Substitutions in a nanobody modelled against a bacterial HD domain-containing protein

Target, an HD domain-containing protein from Bacteria (possibly one domain of it): MTLERAIAIAAEAHAGQKDRAGAPYILHPIRLMIQMDSENAMMAAVLHDVVENSVWTLDDLRKEGFSNEVLNAVDSLTHRDKEGEDYWDYIQRTKSDPIAIKVKLADLEDNLNPDRLNEVTEKDEKRFDRYRKAQEMLL

Starting nanobody, numbered sequentially along the chain rather than by an antibody scheme: QVQLVESGGGLVQAGGSLRLSCAASGFTVREVEMAWYRQAPGKEREWVAAISGILGSLKYADSVKGRFTISRDNAKNTVYLQMNSLKPEDTAVYYCYVYYAGRYWGQGTQVTVSA

This is the structural model for those sequences.
């Protein structure tokens, strides 16, 4: 399966979605993808929120022909919020996959960038504290 | 602020029909993927149907294909789920869902299908 196909899926899945600053959501996974040092890590990064933030499933991605290496990383990166998974259990789960840990560290760093927000609120500060704690768990 | 309000649930006999509505505010339904999920007693919430943003492409879970139709009215900023040929296993609380600068769920509407 090609990187171009992974990018196309992510673009379709995230179409119209916005980040907290009102920018197109697709820019976030693309920024993560660019930072990765292998094609499989690039695919996992660009796809990392596709299952979490859209109706795409891991089975849909498997049917597209992505490798088990990519699929396992995306699975590790998908918080099972709909199933009530504790956030800290989720972070602990990402540590077991070498691609997922790289992508999650980049994800946390991108989410900690206040330059994308017009105003940093108290809710933003609490969210940033959670992200910093997650970084500590992964390093 | 994003808000989703479902309506149209009720009690219906097997083989009957219902139409659910999800009135949205705080964003434009045409721009983003909208989805219906359902949760039966004692089960996890499961995906039912989706309509993509600008393209309006439709997707359905295998269990509802051919019986349910998702649609939208962009002028009313509302998404619909037409449910035909209802079965007792369709009994659930039905939720409207969007990801738009965060995850948003409606409060849910109960659908009960009696034998």
């Amino acid at each position: 399966m090609t990187l171009e196909r992974a990018i196309a899926i992510a673009a379709e899945a995230h179409a119209g979605q916005k980040d907290r600053a009102g920018a197109p959501y697709i820019l976030h996974p693309i920024r993560l993808m660019i930072q990765m040092d292998s094609e499989n890590a690039m695919m996992a990064a660009v796809l990392h929120d596709v299952v979490e933030n859209s109706v795409w499933t891991l089975d849909d991605l498997r049917k597209e022909g992505f490798s088990n290496e990519v699929l396992n990383a995306v699975d590790s990166l998908t918080h099972r919020d709909k199933e009530g998974e504790d956030y800290w259990d989720y972070i602990q789960r990402t540590k077991s996959d070498p691609i997922a840990i790289k992508v999650k560290l980049a994800d946390l760093e991108d989410n900690l960038n206040p330059d994308r927000l017009n105003e940093v609120t108290e809710k933003d500060e609490k969210r940033f504290d959670r992200y910093r704690k997650a970084q500590e768990m992964l390093l | 602020q994003v808000q989703l309000v479902e309506s149209g649930g009720g009690l219906v006999q097997a083989g009957g029909s219902l139409r659910l509505s999800c009135a949205a505010s705080g964003f434009t339904v045409r721009e983003v993927e909208m989805a219906w999920y359902r949760q039966a007693p004692g089960k996890e919430r499961e995906w039912v149907a989706a309509i993509s943003g600008i393209l309006g492409s439709l997707k359905y879970a295998d269990s509802v294909k051919g019986r349910f139709t998702i649609s939208r009215d962009n002028a009313k900023n509302t998404v619909y789920l037409q449910m035909n040929s209802l079965k007792p296993e369709d009994t659930a609380v039905y939720y409207c869902y969007v990801y738009y600068a965060g995850r948003y769920w409606g409060q849910g509407t109960q659908v009960t299908v009696s034998a």

All structures and binding outcomes described here come from prediction, and none has been measured.

The first mutant is Y99F, in CDR3 of the nanobody, where the tyrosine rests against target residues Q17, Y25 and N53. It ranks better than the starting design. The phenylalanine keeps the same neighbors, so the contacts do not explain the gain. One possibility is that the ring does the useful work, while the hydroxyl is costly to shield from water. Y99F becomes the parent, the design on which further mutants are built and against which they are compared.

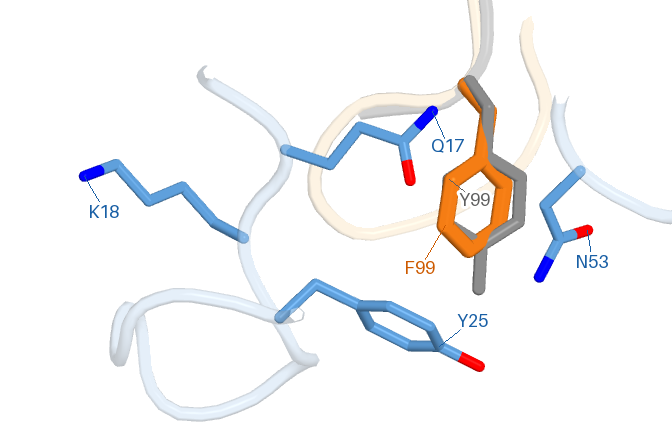
Y99F beside target Q17, K18, Y25 and N53, with the old side chain in gray, the new one in orange and target residues in blue. Dashes in these pictures mark polar contacts in a single prediction; the description keeps to bonds found in a majority of the models.

F99L replaces the ring lying against target Q17, Y25 and N53 with a smaller, aliphatic side chain. The calculation strongly disfavors it, and no reliable binding geometry emerges. Leucine is also hydrophobic, which suggests that the site needs the size or flat face of a ring as well. The parent keeps F99.

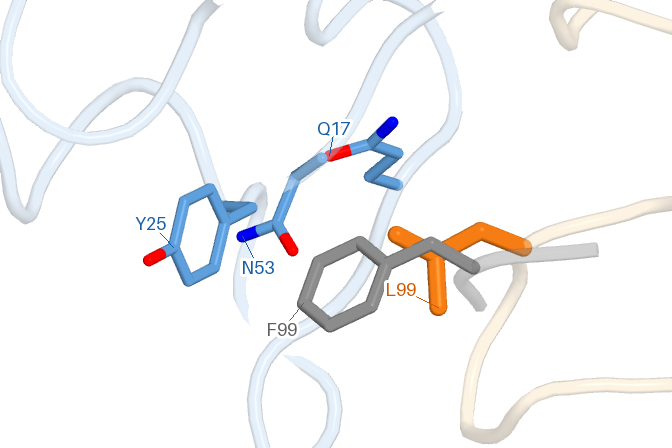
F99L with target Q17, Y25 and N53.

F99Y+A101G restores the tyrosine at the Q17, Y25 and N53 site and removes the methyl group of nanobody A101, a CDR3 residue that touches target K18 and forms a backbone-to-backbone hydrogen bond with it. This mutant ranks far worse and cannot be placed on the target with confidence. Since it amounts to the starting design plus A101G, the glycine probably adds to the cost of the tyrosine, perhaps by loosening the loop. Neither substitution is kept.

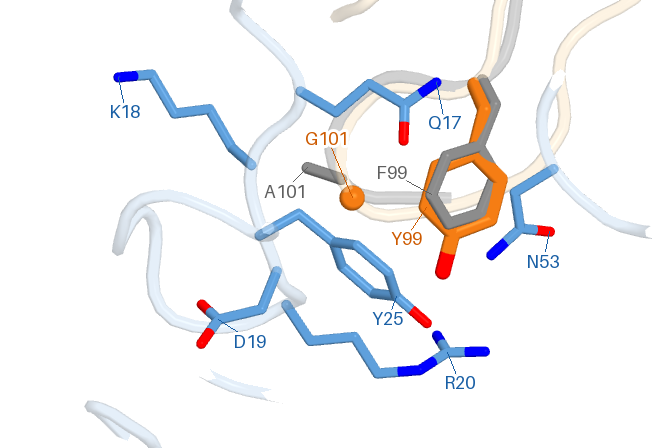
F99Y+A101G with target Q17, K18, D19, R20, Y25 and N53.

Y97W enlarges an aromatic residue at the base of CDR3, where the tyrosine contacts target K82. The mutant is predicted to bind much more tightly. The tryptophan lies against target N53 and S54, and its broad indole ring plausibly covers a stretch of loop that tyrosine does not reach. The gain comes even though nanobody E33 loses contact with target S54 and nanobody K59 loses its salt bridge to target D60. The parent is now Y97W+Y99F.

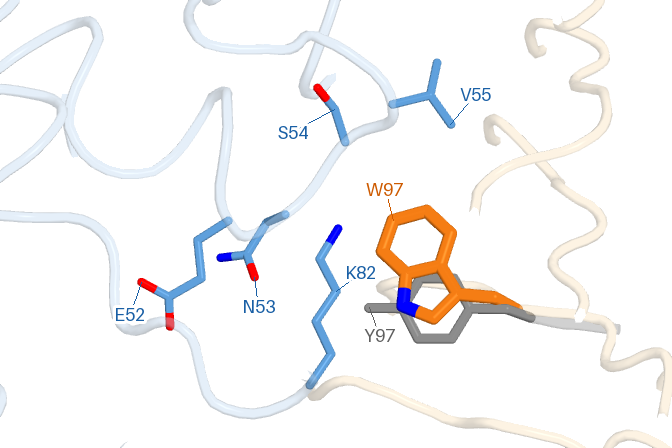
Y97W with target E52, N53, S54, V55 and K82.

In F99I, a beta-branched side chain takes the place of the ring that meets target Q17, Y25 and N53. The change is computed to be highly unfavorable. Isoleucine still touches Q17 and N53 but no longer reaches Y25. The backbone hydrogen bond to target K18 passes from nanobody A101 to Y100, and nanobody V32 loses contact with target Q17. The ring therefore seems both to reach Y25 and to help position the surrounding loops. The parent is unchanged.

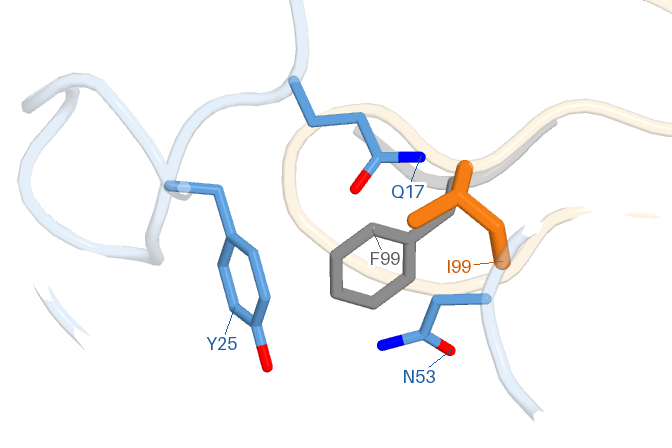
F99I with target Q17, Y25 and N53.

W97Y+A101G alters the tryptophan resting on target N53 and S54, along with the alanine whose backbone bonds to target K18. The pair ranks far below the parent. Y97 returns to target K82, while G101 keeps the K18 bond and adds a backbone hydrogen bond to target R20. Undoing the large benefit of tryptophan could account for the result, so the part played by glycine is unclear. The mutant is set aside.

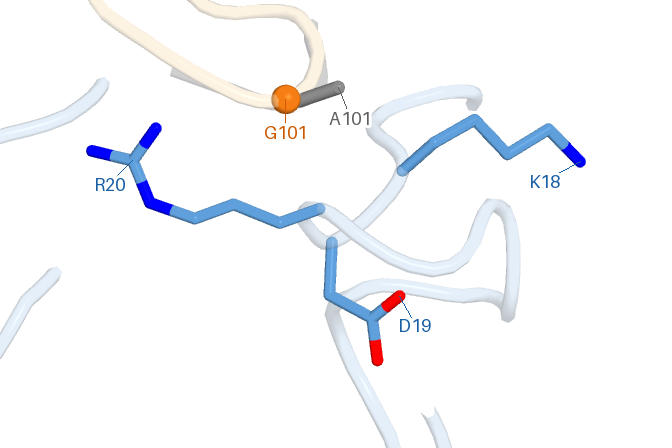
The A101G substitution with target K18, D19 and R20.

F99H+A101D puts a smaller, polar ring at the site formed by target Q17, Y25 and N53, and an acid at the position that pairs with the backbone of target K18. Weaker binding is predicted. H99 touches Q17 and N53 and forms a backbone hydrogen bond to Q17, but misses Y25, and D101 only grazes K18 and D19. Nanobody E31 and Y100 gain backbone bonds to target G16 and K18, respectively, while nanobody V32 leaves Q17 and R103 loses its salt bridge to target E52. The new hydrogen bonds apparently do not make up for these losses, which cannot be assigned to either substitution alone. The parent stands.

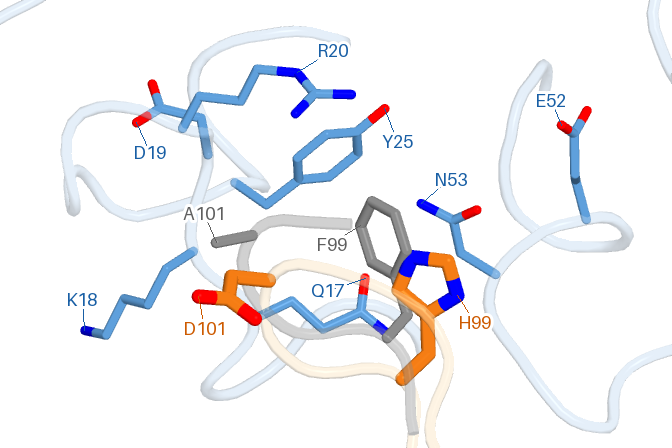
F99H+A101D with target Q17, K18, D19, R20, Y25, E52 and N53.

F99K introduces a flexible, positively charged side chain where the phenyl ring contacts target Q17, Y25 and N53. The calculation disfavors it by a wide margin. As with isoleucine, Q17 and N53 remain in contact, Y25 is lost, and the backbone bond to target K18 shifts from nanobody A101 to Y100. Lysine is probably a poor stand-in for a rigid ring, and it finds no acidic partner here. F99 is retained.

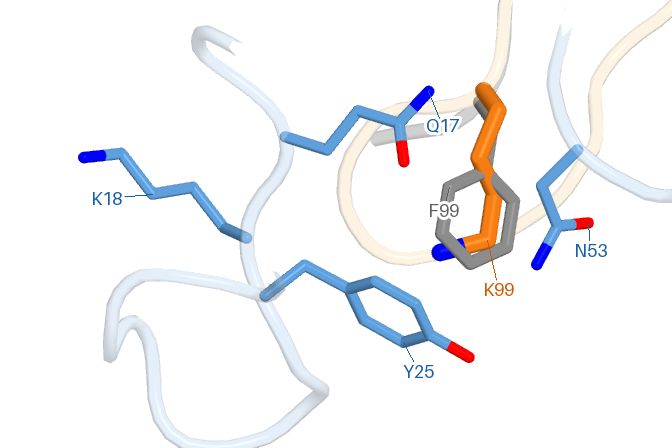
F99K with target Q17, K18, Y25 and N53.

F99M+Y100H changes adjacent CDR3 aromatics, the first in contact with target Q17, Y25 and N53 and the second with target K18. This combination ranks much worse, and the model gives no dependable complex. Methionine may share the shortcomings of the other non-aromatic residues at position 99, but its effect cannot be separated from that of H100. Neither is carried forward.

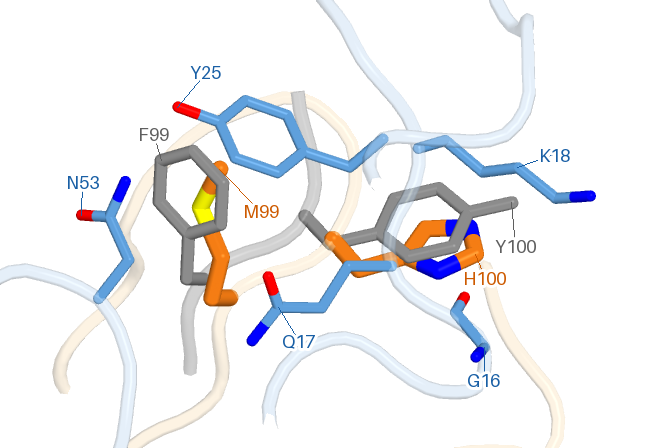
F99M+Y100H with target G16, Q17, K18, Y25 and N53.

F99T places a small hydroxyl-bearing residue at the position that touches target Q17, Y25 and N53. It is computed to be unfavorable. Threonine contacts Q17 and N53 and hydrogen bonds to the N53 backbone, but falls short of Y25. That bond may be why the penalty is milder than for isoleucine or lysine. The parent remains Y97W+Y99F.

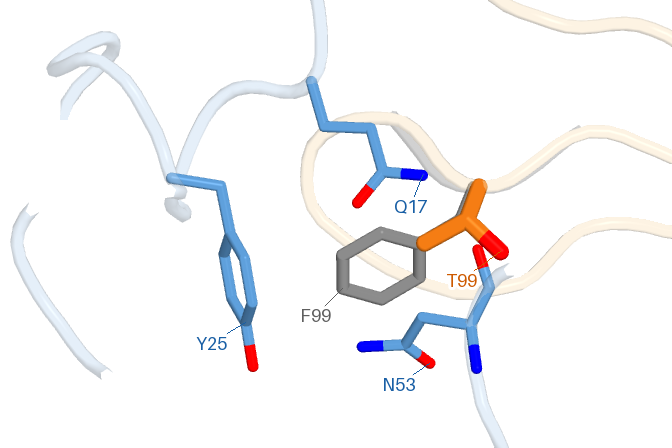
F99T with target Q17, Y25 and N53.

A35Y adds a large ring at the end of CDR1, where the alanine makes only marginal contact with target V55. The mutant is predicted to bind far more weakly, with no trustworthy placement on the target. A likely reason is that the space beside V55 cannot hold a tyrosine without displacing the target or neighboring nanobody side chains. It is not kept.

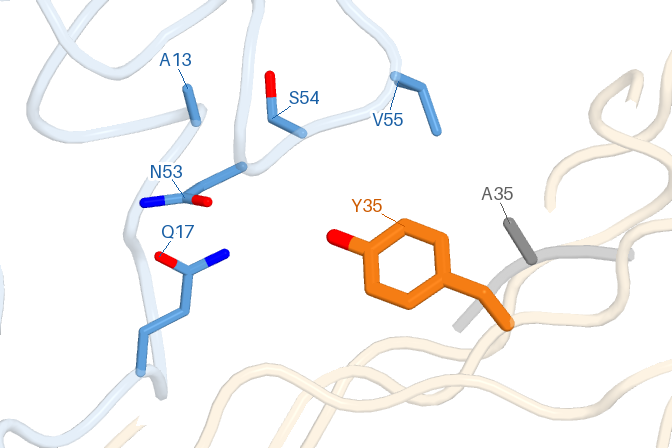
A35Y with target A13, Q17, N53, S54 and V55.

A35L+R103K combines a moderate enlargement of the alanine near target V55 with a charge-preserving change in CDR3, where the arginine lies against target E52 and forms salt bridges with E52 and D81. The calculation favors this mutant. L35 only brushes target S54 and V55, whereas K103 keeps the salt bridges and now lies against D81 as well as E52. Nanobody W97 loses contact with S54. Leucine may fill spare room that is too tight for tyrosine, or lysine may fit better between the acids, but neither is tested alone. Both join the parent, which becomes A35L+Y97W+Y99F+R103K.

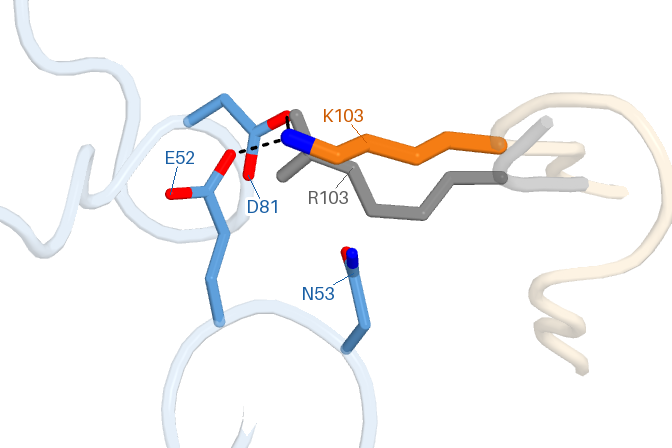
The R103K substitution with target E52, N53 and D81.

E33Y replaces a CDR1 glutamate that contacts target S54 and V55 and hydrogen bonds to the V55 backbone. The mutant ranks far worse. Y33 touches target A13, S54 and V55, but the hydrogen bond is gone. Nanobody W47 also loses contact with V55, and A101 loses the backbone bond it makes to target R20 in the parent, while framework residue Y37 gains a hydrogen bond to target E83. The bulky ring probably removes a polar anchor and shifts the fit around V55. E33 stays.

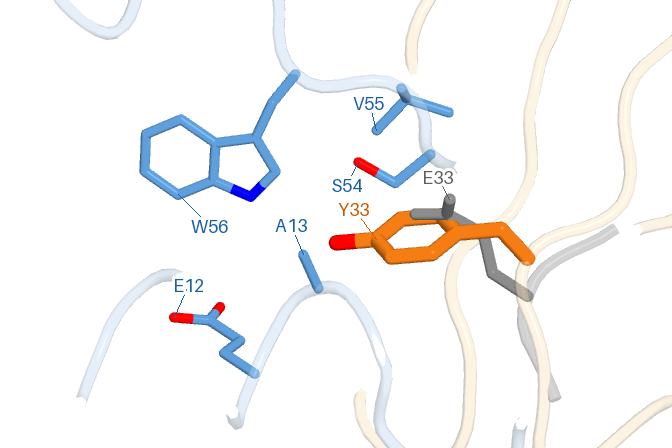
E33Y with target E12, A13, S54, V55 and W56.

W97Y, on its own, reverts the tryptophan that in this parent contacts both target N53 and K82. The reversion is strongly disfavored by the calculation. Tyrosine holds on to K82 but loses N53. With no accompanying substitution, this result supports the inference that the indole is valuable for its reach to the N53 loop. W97 is retained.

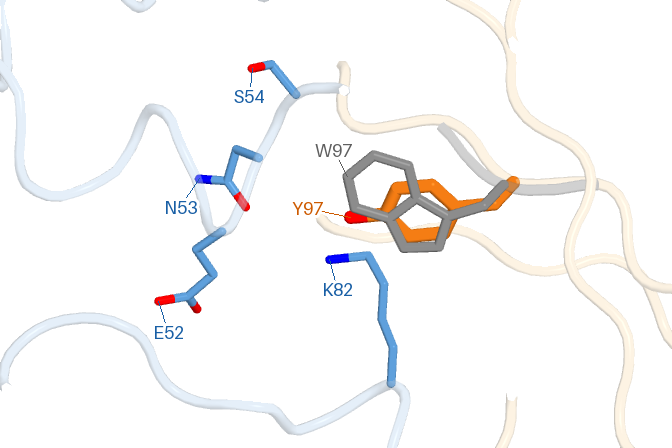
W97Y with target E52, N53, S54 and K82.

F99D+Y100H puts an acid in place of the ring against target Q17, Y25 and N53, and a histidine in place of the tyrosine against target K18. Much weaker binding is predicted, and no well-defined complex results. A short, charged side chain is probably ill suited to a site that favors phenylalanine, although H100 may also contribute. The parent is unchanged.

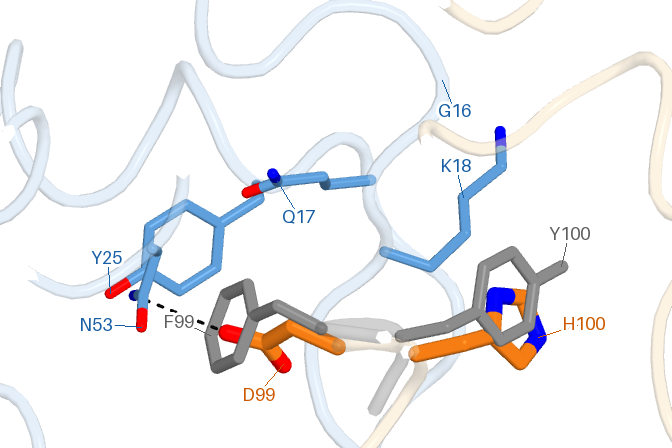
F99D+Y100H with target G16, Q17, K18, Y25 and N53.

W97I+F99K removes the indole touching target N53 and K82 together with the phenyl ring touching target Q17, Y25 and N53. It is computed to be very unfavorable, and the nanobody finds no convincing position on the target. F99K already carries a large penalty alone in an earlier parent, so the added cost of isoleucine is unknown. Neither substitution is adopted.

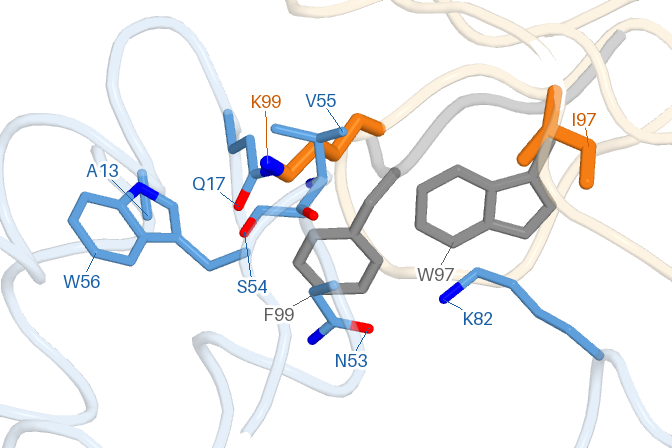
W97I+F99K laid onto the earlier design's pose, with target A13, Q17, N53, S54, V55, W56 and K82.

The best design overall is A35L+Y97W+Y99F+R103K, which ranks far better than the starting nanobody and has a confidently predicted interface.

Final nanobody: QVQLVESGGGLVQAGGSLRLSCAASGFTVREVEMLWYRQAPGKEREWVAAISGILGSLKYADSVKGRFTISRDNAKNTVYLQMNSLKPEDTAVYYCWVFYAGKYWGQGTQVTVSA

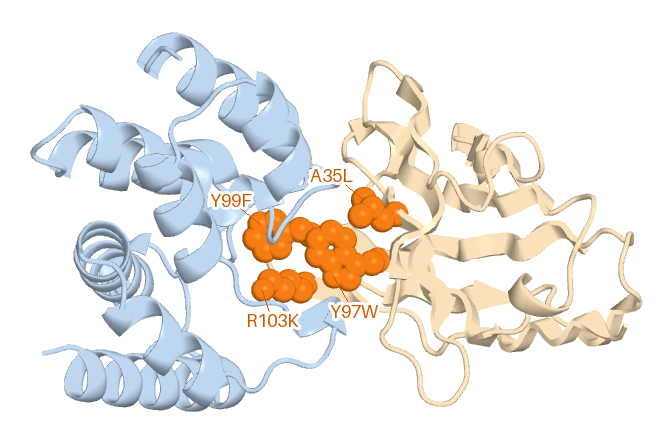
The whole final complex, with the target in pale blue, the nanobody in pale orange and the side chains that differ from the start as orange spheres.

Against this target, the predictions favor an interface centered on aromatic residues in CDR3. Nanobody position 97 prefers tryptophan, which spans target N53 and K82, and position 99 prefers phenylalanine, which reaches target Y25 as well as Q17 and N53. Next to them, Y100 rests on target K18 and the A101 backbone bonds to K18 and R20. Replacements at 100 and 101 appear only in disfavored double mutants, so keeping both is the cautious choice. A positive charge at 103 complements target E52 and D81, with lysine favored in combination with leucine at 35. Around target V55, the predictions favor glutamate at 33, which bonds to the backbone. The remaining contacts are untested by substitution: nanobody W47, A50 and K59 on target V55, V32 on target G16 and Q17, and Y37 and W105 on target K82.

The calculations argue against tyrosine at 33, 35 or 97, and against aliphatic, polar or charged replacements for F99, where even tyrosine ranks lower. In these models, new hydrogen bonds do not compensate for giving up the aromatic contacts with target Y25 and N53.